# Tuning a nanobody against a CdiI immunity protein

The surface this nanobody covered was a mostly helical, strongly acidic face with exposed aromatic rings among its carboxylates. The target was a CdiI immunity protein domain-containing protein from Pseudomonadota, possibly just one domain of it.

Target: MSEILEYFFDAYFHQDWREDYASSFKAVEDFAKFESIESKAKLVGALNDLLKKEDLPQNTINKLGGNFKPESEGMEVREWIIRVLEILCR

Starting nanobody: QVQLVESGGGLVQPGGSLRLSCAASGFTSSGGDMGWFRQDPGKEREFVAALLGFEGTPAYADSVKGRFTISRDNAKNTLYLQMNNPKPEDTAVYYCARLDPRFTVITPESVRYWGQGTQVTVSS

Predicted complex (target, then binder):
């Protein structure tokens, strides 16, 4: 369990998050904009740790907050994580 | 469904202390996007204290700095407001709030979810 992952999904993918964001990536952009450099580094680290796993179930992200799943945007979970990392590391 | 339930309100003497609690459910993190507001009858709700960002950086209204302390217990998913040395002007309904992290100025418009409120009365 990663505290930064839980915070990220609770704060940016809350139960009404689609009223705030047209896509998951807009939520990621706002995390990068409003949170500290330290918190962004922690999120990058946690996402990279997920990618190191040999078995990463498709529902991994949905279990972290329950309000978003990558397949709702047509993506496998690893693909979504890689694209999130690209945004965070710009 | 996000739900915030305040407790611990009541009557307190000036110079005493009171601790308010807010039990949160419907999310798994009680990180620093939560706070307390208060309201006098006929007035708008005013900011009291918040924990901001993932780090939970505390922020306080000037009127309560040094007297009130905001804290949280992540294991219980509970936010606290410790009210030390309360004054009669602290009499109000106190509301727990889940905040939108995108707001830099904390006003009622930055609140995503409100609790039901708990009355605090500081005797004169």
């Amino acid at each position: 369990m990663s505290e930064i992952l839980e915070y990220f999904f609770d704060a940016y993918f809350h139960q009404d998050w689609r009223e705030d964001y047209a896509s998951s990536f807009k939520a990621v952009e706002d995390f990068a904009k409003f949170e500290s450099i330290e918190s962004k580094a922690k999120l990058v680290g946690a996402l990279n740790d997920l990618l190191k796993k040999e078995d990463l179930p498709q529902n991994t992200i949905n279990k972290l907050g329950g309000n978003f799943k990558p397949e709702s945007e047509g993506m496998e979970v690893r693909e979504w994580i890689i694209r999130v990392l690209e945004i965070l590391c710009r | 469904q996000v739900q915030l339930v305040e407790s611990g309100g009541g009557l307190v003497q000036p110079g005493g202390s009171l601790r308010l609690s807010c039990a949160a459910s419907g999310f798994t993190s009680s990180g620093g996007d939560m706070g307390w507001f208060r309201q006098d009858p006929g007035k708008e709700r005013e900011f009291v204290a918040a924990l901001l960002g993932f780090e939970g950086t505390p922020a306080y209204a000037d009127s309560v700095k040094g007297r009130f302390t905001i804290s949280r217990d992540n294991a219980k998913n509970t936010l606290y407001l410790q009210m030390n040395n309360p004054k009669p002007e602290d009499t109000a309904v106190y509301y727990c709030a889940r905040l939108d992290p995108r707001f830099t100025v904390i006003t009622p418009e930055s609140v995503r979810y409100w609790g039901q409120g708990t009355q605090v009365t500081v005797s004169s």

All structures and binding effects here were computed, and none was tested experimentally. Numbering runs sequentially along each chain. Each step modified the current lead, initially the starting nanobody, and every replacement was in the binder.

## Step 1: Arg102 to Met

Arg102, in CDR3, formed a salt bridge with target Asp20 and lay against Tyr21, Asp30 and Phe34. The predicted consequence of Met was much worse binding, so the lead stood. The variant could not be placed reliably, suggesting that a flexible, neutral chain was a poor substitute here.

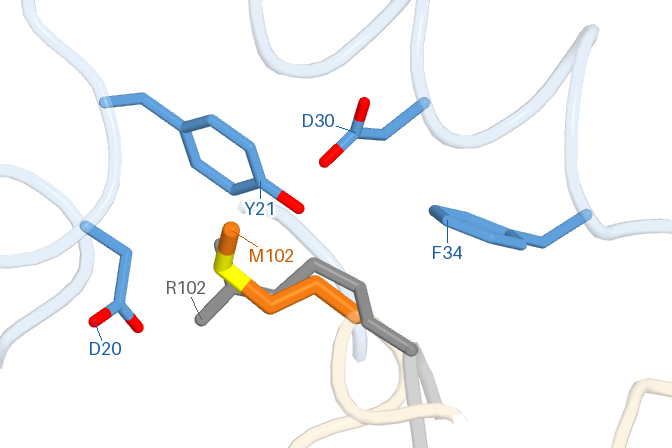
Arg102 to Met near target Asp20, Tyr21, Asp30 and Phe34, with the old side chain gray, the new one orange and target residues blue. The close-ups each come from a single predicted structure, whose polar contacts are dashed; a bond that most other predictions lack is treated as absent in the text.

## Step 2: Asp100 to Phe

Asp100, also in CDR3, sat near the like charge of target Asp20. Per the model, Phe probably boosted affinity, and this became the current lead. The ring rested against Asp20, while binder Asp33 and Thr104 picked up target Tyr7 and Phe34. Trading repulsion for packing likely helped.

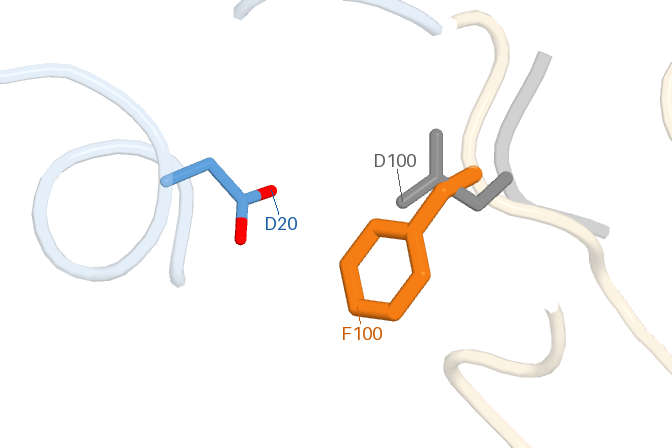
Asp100 to Phe beside target Asp20.

## Step 3: Gly53 to Thr, Arg112 to Lys

Gly53, in CDR2, only grazed target Tyr7 and Glu35. Arg112, in CDR3, touched target His14 and bridged to Asp16 and Glu19. Were the binder to take both replacements, the expected result would be weaker binding, so neither was kept. Thr53 met Glu35, and Lys112 switched its salt bridge to Asp10. Lysine may have spanned the acidic cluster less well, though Thr53 could share the blame.

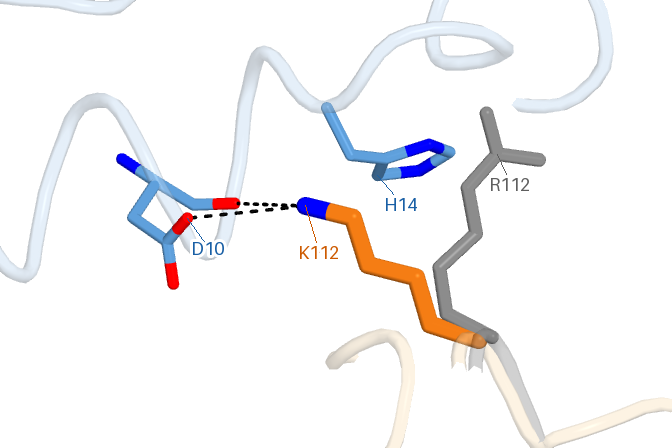
Arg112 to Lys near target Asp10 and His14, with the old binder laid onto the new pose.

## Step 4: Gly53 to Gln, Tyr113 to His

Gly53 made little contact, while CDR3's Tyr113 hydrogen-bonded to target His14 and Asp16. Predicted binding worsened sharply, and the pair was dropped. No trustworthy complex emerged, so contacts could not explain the result.

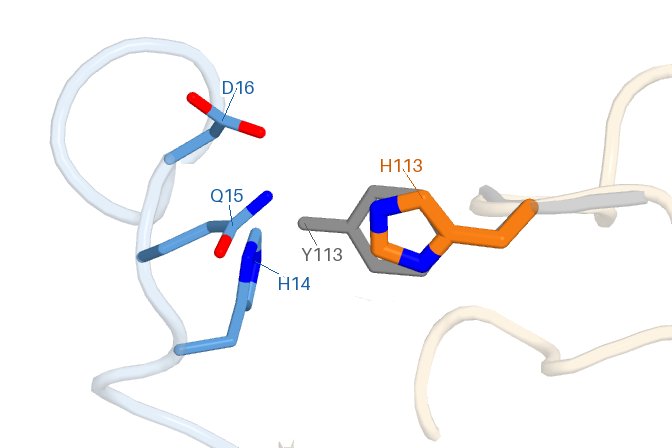
Tyr113 to His near target His14, Gln15 and Asp16, with the variant laid onto the earlier pose.

## Step 5: Arg102 to Pro, Phe103 to Leu

Arg102 bridged to target Asp20 and touched Asp30 and Phe34, while Phe103 had no lasting partner. The model indicated a large boost in affinity, making this the current lead. Pro102 settled against target Asp20 and Tyr21. Binder Leu103 and Leu52 both reached target Phe34, and Phe100 shifted onto Ala11 and His14. Together, the replacements may have shaped CDR3 for nonpolar packing worth more than the lost salt bridge.

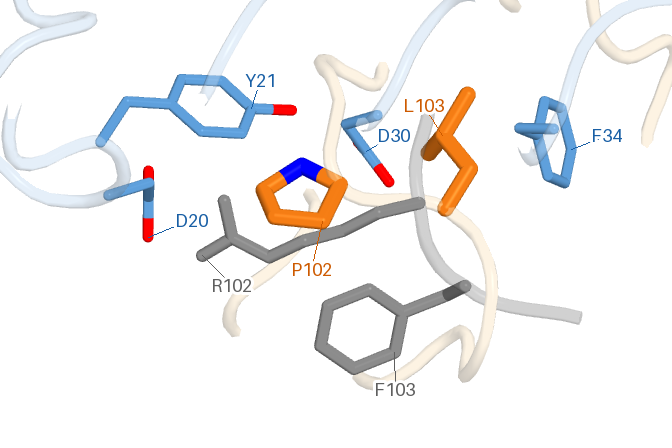
Arg102 to Pro and Phe103 to Leu near target Asp20, Tyr21, Asp30 and Phe34.

## Step 6: Gly31 to Lys, Phe54 to Met, Leu103 to Phe, Arg112 to His

Gly31, in CDR1, skimmed target Tyr7 and Asp10, and CDR2's Phe54 lay across Glu3, Ile4, Tyr7 and Ser39. Leu103 touched target Phe34, and Arg112 bridged to Asp16 and Glu19. This set would be expected to weaken binding, and it was discarded. Lys31 paired with target Glu3, and Met54 and Phe103 kept their predecessors' partners. His112 formed no salt bridge, the most visible possible cause.

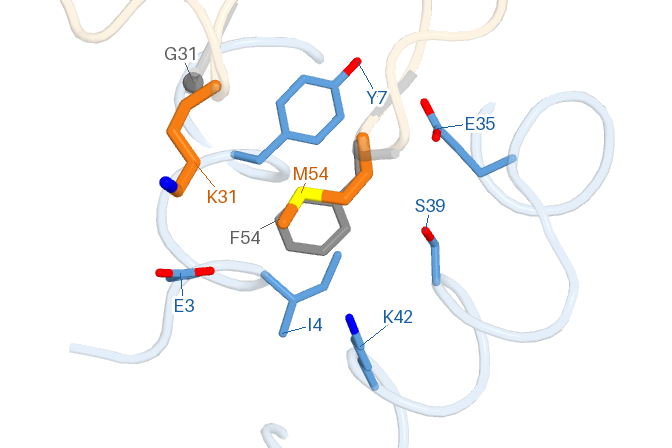
Phe54 to Met and Gly31 to Lys near target Glu3, Ile4, Tyr7, Glu35, Ser39 and Lys42.

## Step 7: Asp33 to Phe, Gly53 to His, Arg98 to Glu, Phe100 to Arg

CDR1's Asp33 hydrogen-bonded to target Tyr7, and Gly53 hardly made contact. CDR3's Arg98 bridged to target Asp10, and Phe100 covered Ala11 and His14. Computed binding was far worse, and the lead was unchanged. Phe33 and His53 both reached target Phe34, and Arg100 paired with Asp20. However, Glu98 lost Asp10, and binder Pro101 and Pro102 lost packing, so a disturbed CDR3 plausibly outweighed the gains.

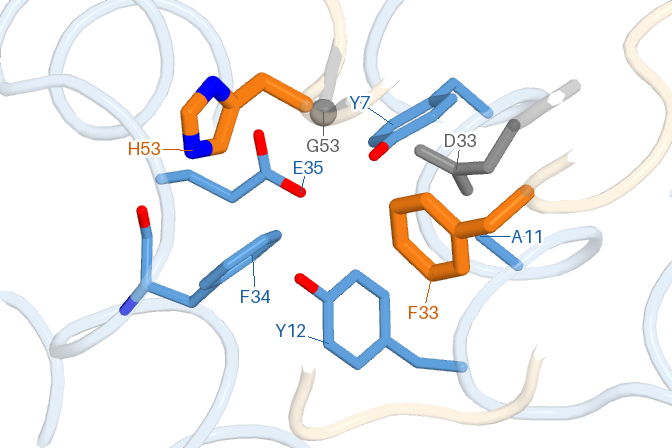
Asp33 to Phe and Gly53 to His near target Tyr7, Ala11, Tyr12, Phe34 and Glu35.

## Step 8: Leu103 to Asn, Thr104 to Leu

Leu103 rested on target Phe34, which Thr104 only brushed. Per the model, the pair probably lowered affinity greatly, and it was not kept. Neither new residue held a contact. Polar Asn likely suited the aromatic ring poorly, and a leucine one position along did not compensate.

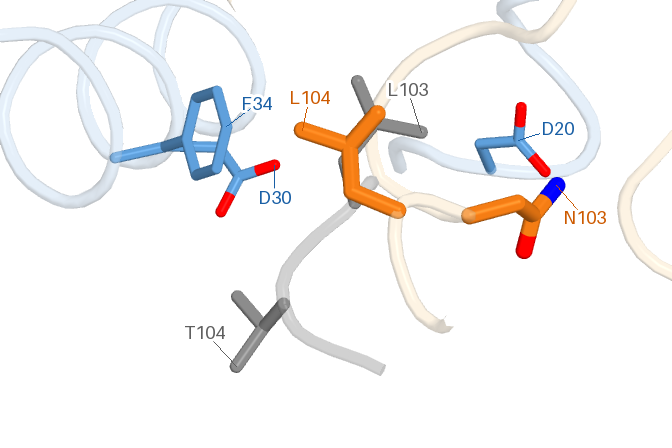
Leu103 to Asn and Thr104 to Leu near target Asp20, Asp30 and Phe34.

## Step 9: Ser30 to Arg, Gly31 to Phe, Asp33 to Asn, Glu55 to Asp

In CDR1, Ser30 and Gly31 contributed little contact, while Asp33 hydrogen-bonded to target Tyr7. CDR2's Glu55 bonded to target Ser36, near the like charge of Glu38. With these replacements binding would be expected to improve, and the variant became the current lead.

Binder Arg30 bridged to target Glu3 and Glu6, and Phe31 lay over those residues and Tyr7. Asn33 kept the Tyr7 bond without a negative charge, and Asp55 added a bond to Ser39. Better coverage and charge matching along the target's first helix probably helped, though no replacement was isolated.

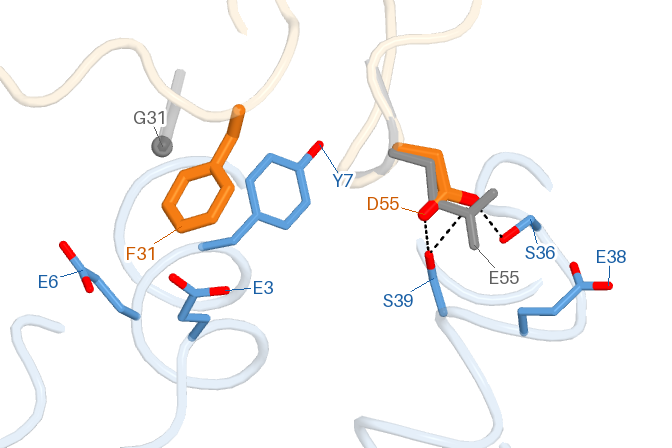
Glu55 to Asp and Gly31 to Phe near target Glu3, Glu6, Tyr7, Ser36, Glu38 and Ser39.

## Step 10: Pro102 to Arg

Pro102 sat against target Asp20 and Tyr21. Restoring Arg made predicted binding much worse, so Pro stayed. Arg102 bridged to target Asp30 and touched Phe34, but binder Leu52 lost Phe34, and Phe54 lost its backbone hydrogen bonds. Proline apparently supported the fit well beyond its own contacts.

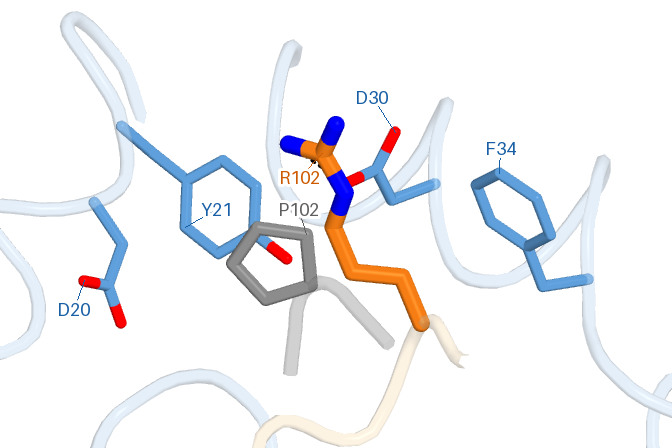
Pro102 to Arg near target Asp20, Tyr21, Asp30 and Phe34.

## Step 11: Asn33 to Trp, Phe54 to Trp, Phe100 to His, Pro102 to Lys

Asn33 bonded to target Tyr7, and Phe54 covered Glu3, Ile4, Tyr7 and Ser39. Phe100 touched target Ala11 and His14, and Pro102 touched Asp20 and Tyr21. Modelled affinity fell steeply, and the set was dropped. Both tryptophans kept the old partners and Lys102 paired with Asp20, but His100 made little contact and binder Arg30 lost its salt bridges. Losing proline may again have mattered.

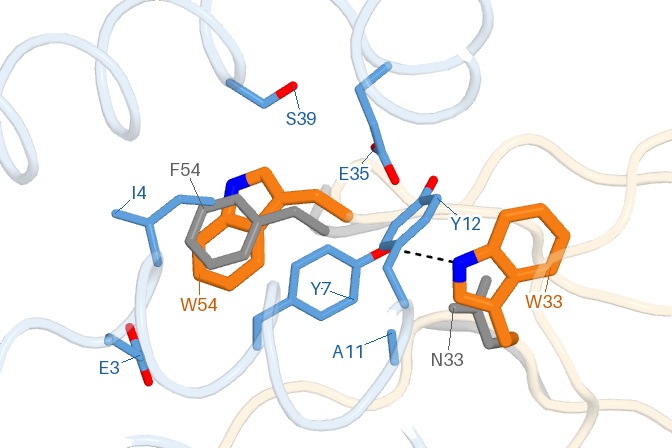
Phe54 to Trp and Asn33 to Trp near target Glu3, Ile4, Tyr7, Ala11, Tyr12, Glu35 and Ser39.

## Step 12: Phe31 to Tyr

Phe31 lay over target Glu3, Glu6 and Tyr7. Were the binder to carry Tyr, predicted binding would be about the same, so Phe remained. Tyr kept the packing and hydrogen-bonded to Glu6 and the Glu3 backbone. Those bonds perhaps only repaid the cost of displacing water.

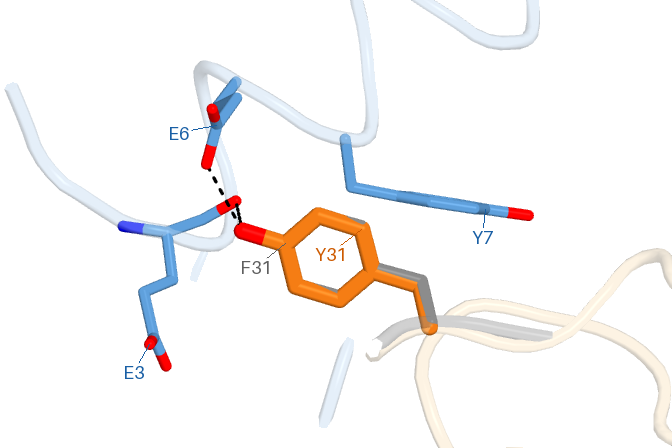
Phe31 to Tyr against target Glu3, Glu6 and Tyr7.

## Step 13: Gly53 to Asp, Leu103 to Phe

Gly53 grazed target Tyr7, Phe34 and Glu35, while Leu103 pressed on Phe34. The predicted consequence was far worse binding, and the lead stood. Both new residues touched Phe34, but Asp53 brought negative charge near target Glu35, and binder Arg30 and Phe31 lost Glu6. Repulsion, extra bulk or both may have shifted the binder.

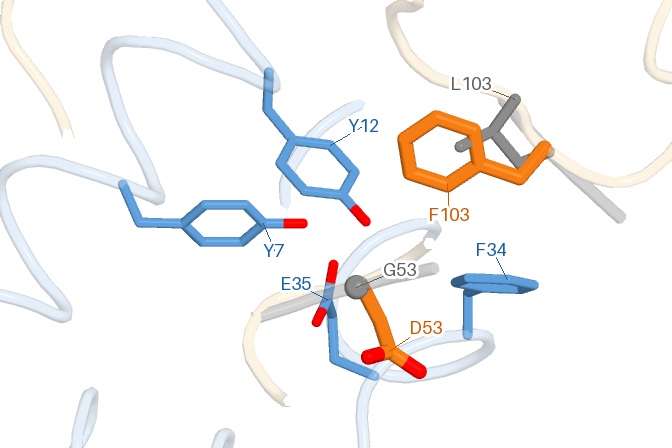
Gly53 to Asp and Leu103 to Phe near target Tyr7, Tyr12, Phe34 and Glu35.

## Step 14: Gly53 to Ser, Phe54 to Tyr, Arg98 to Glu, Phe100 to Leu

Gly53 made slight contact, and Phe54 spanned target Glu3, Ile4, Tyr7 and Ser39. Arg98 paired with target Asp10, and Phe100 covered Ala11 and His14. Per the model, affinity probably dropped, so none was kept. Ser53 reached target Phe34, but Tyr54 lost Glu3 and Leu100 lost Ala11. Glu98 faced Asp10's like charge, and binder Arg112 lost its bridges to Asp16 and Glu19. Poorer charge matching likely contributed.

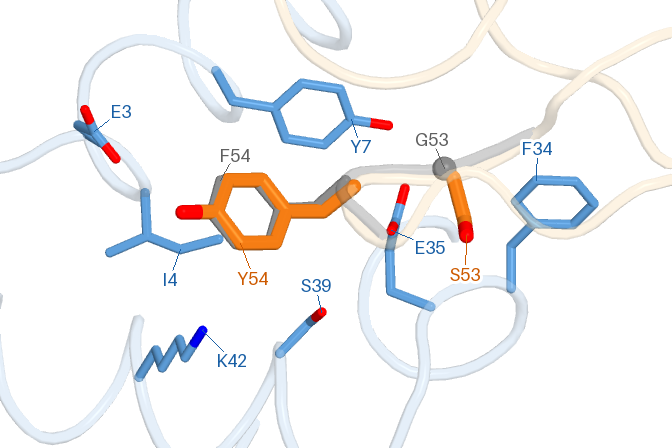
Phe54 to Tyr and Gly53 to Ser near target Glu3, Ile4, Tyr7, Phe34, Glu35, Ser39 and Lys42.

## Step 15: Gly53 to Arg, Asp55 to Ser, Leu103 to Met, Thr104 to Trp

Gly53 and Thr104 only skirted target Phe34, which Leu103 contacted firmly, and Asp55 bonded to target Ser36 and Ser39. A large loss of binding would be expected from this set, which was discarded. Arg53 lay against Phe34 and Glu35 without a salt bridge, Met103 kept Phe34, and Trp104 added little. Ser55 lost the serine bonds, one possible cause.

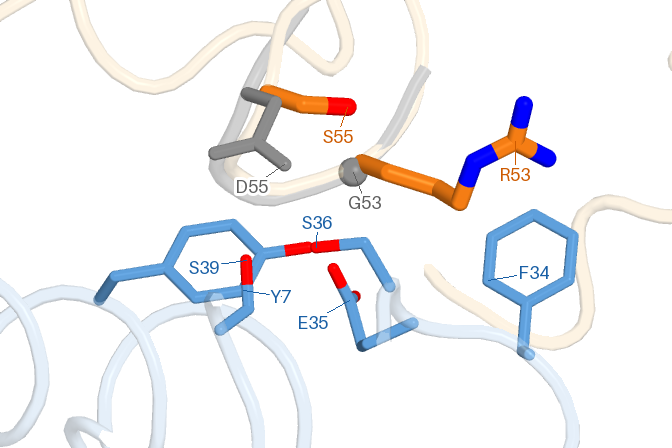
Gly53 to Arg and Asp55 to Ser near target Tyr7, Phe34, Glu35, Ser36 and Ser39.

## Step 16: Phe54 to Leu

Phe54 covered target Glu3, Ile4, Tyr7 and Ser39, and its backbone bonded to Tyr7 and Glu35. Computed binding worsened with Leu, so Phe stayed. Leu54 lost Ser39 and the backbone bonds, while binder Leu52 and Asp55 also lost partners. The shorter, branched side chain probably seated CDR2 less well.

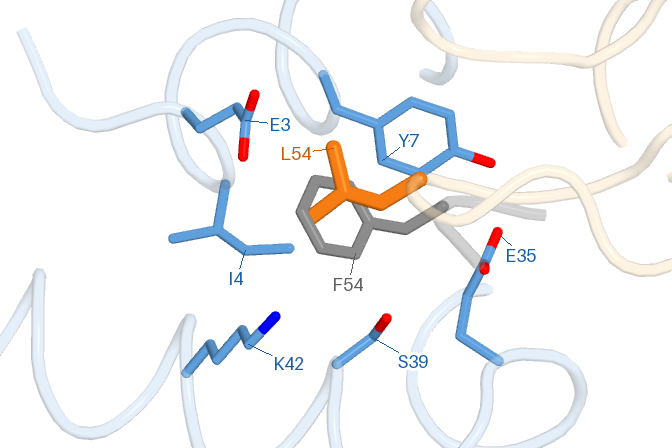
Phe54 to Leu near target Glu3, Ile4, Tyr7, Glu35, Ser39 and Lys42.

## Step 17: Arg30 to Leu, Arg98 to Lys, Phe100 to Leu, Arg112 to Gly

Arg30 bridged to target Glu3 and Glu6, Arg98 to Asp10, and Arg112 to Asp16, Glu19 and Asp20. Phe100 touched target Ala11 and His14. The model pointed to lower affinity, and the lead was retained. Leu30 and Gly112 lost contact, Lys98 hardly reached Asp10, and Leu100 kept only His14. Stripping salt bridges from so acidic a surface was the likely cost.

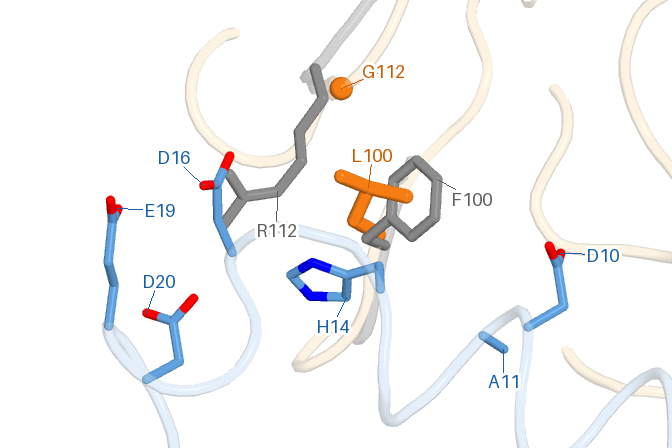
Arg112 to Gly and Phe100 to Leu near target Asp10, Ala11, His14, Asp16, Glu19 and Asp20.

## Step 18: Pro102 to Ser

Pro102 rested against target Asp20 and Tyr21. With Ser, predicted binding would suffer badly, so Pro was kept. Ser102 moved toward target Asp30 and Phe34, while binder Leu52 lost Phe34 and Phe100 lost Ala11. Since a small residue fared poorly just as Arg had, proline's rigid ring probably mattered more than its size.

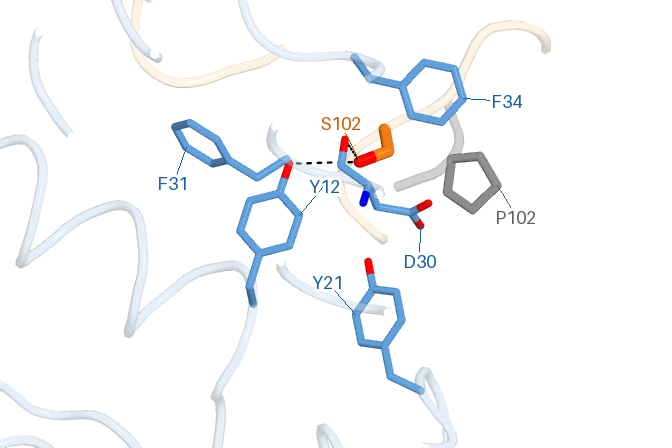
Pro102 to Ser near target Tyr12, Tyr21, Asp30, Phe31 and Phe34, with the old binder laid onto the new pose.

## Step 19: Asp55 to Glu, Pro108 to Val

Asp55 bonded to target Ser36 and Ser39, while CDR3's Pro108 had no lasting contact. Predicted binding held roughly steady, and the lead was unchanged. Glu55 kept only the Ser36 bond, and Val108 stayed clear of the target, suggesting that the Ser39 bond counted for little.

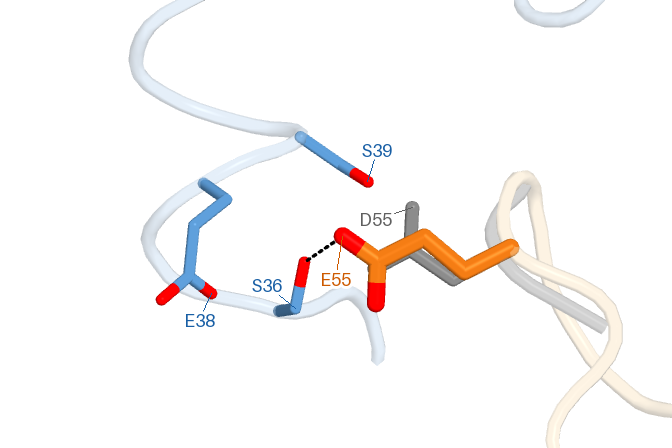
Asp55 to Glu near target Ser36, Glu38 and Ser39.

## The final design

The best design was the one from step 9, carrying Arg30, Phe31, Asn33, Asp55, Phe100, Pro102 and Leu103. Its interface was modelled with confidence, and it was predicted to bind far better than the start.

Final nanobody: QVQLVESGGGLVQPGGSLRLSCAASGFTSRFGNMGWFRQDPGKEREFVAALLGFDGTPAYADSVKGRFTISRDNAKNTLYLQMNNPKPEDTAVYYCARLFPPLTVITPESVRYWGQGTQVTVSS

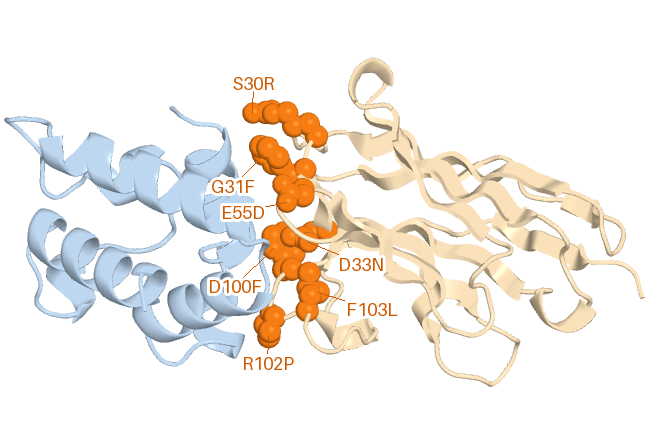
The final complex, with the target pale blue, the binder pale orange and side chains that differ from the start as orange spheres.

## What this target wants from a binder

The predictions favored a shaped, nonpolar CDR3, with Phe100 on target Ala11 and His14, Pro101 on Ala11 and Tyr12, and Pro102 on Asp20 and Tyr21. Binder Leu103 and Leu52 covered target Phe34. Along the target's first helix, they favored Phe or Tyr at binder position 31, Phe over Leu at 54, and a hydrogen-bonding residue at 33 for target Tyr7. Either Asp or Glu at binder position 55 could bond to target Ser36.

The favored design also placed binder Arg30 against target Glu3 and Glu6, Arg98 against Asp10, and Arg112 against Asp16, Glu19 and Asp20, although none of these arginines was tested alone.

The predictions argued against replacing binder Pro102, even to gain a salt bridge, and against acidic residues at binder positions 98 and 100. Every variant that replaced binder Gly53 also fared worse, though always alongside other changes, so glycine remained the cautious choice there.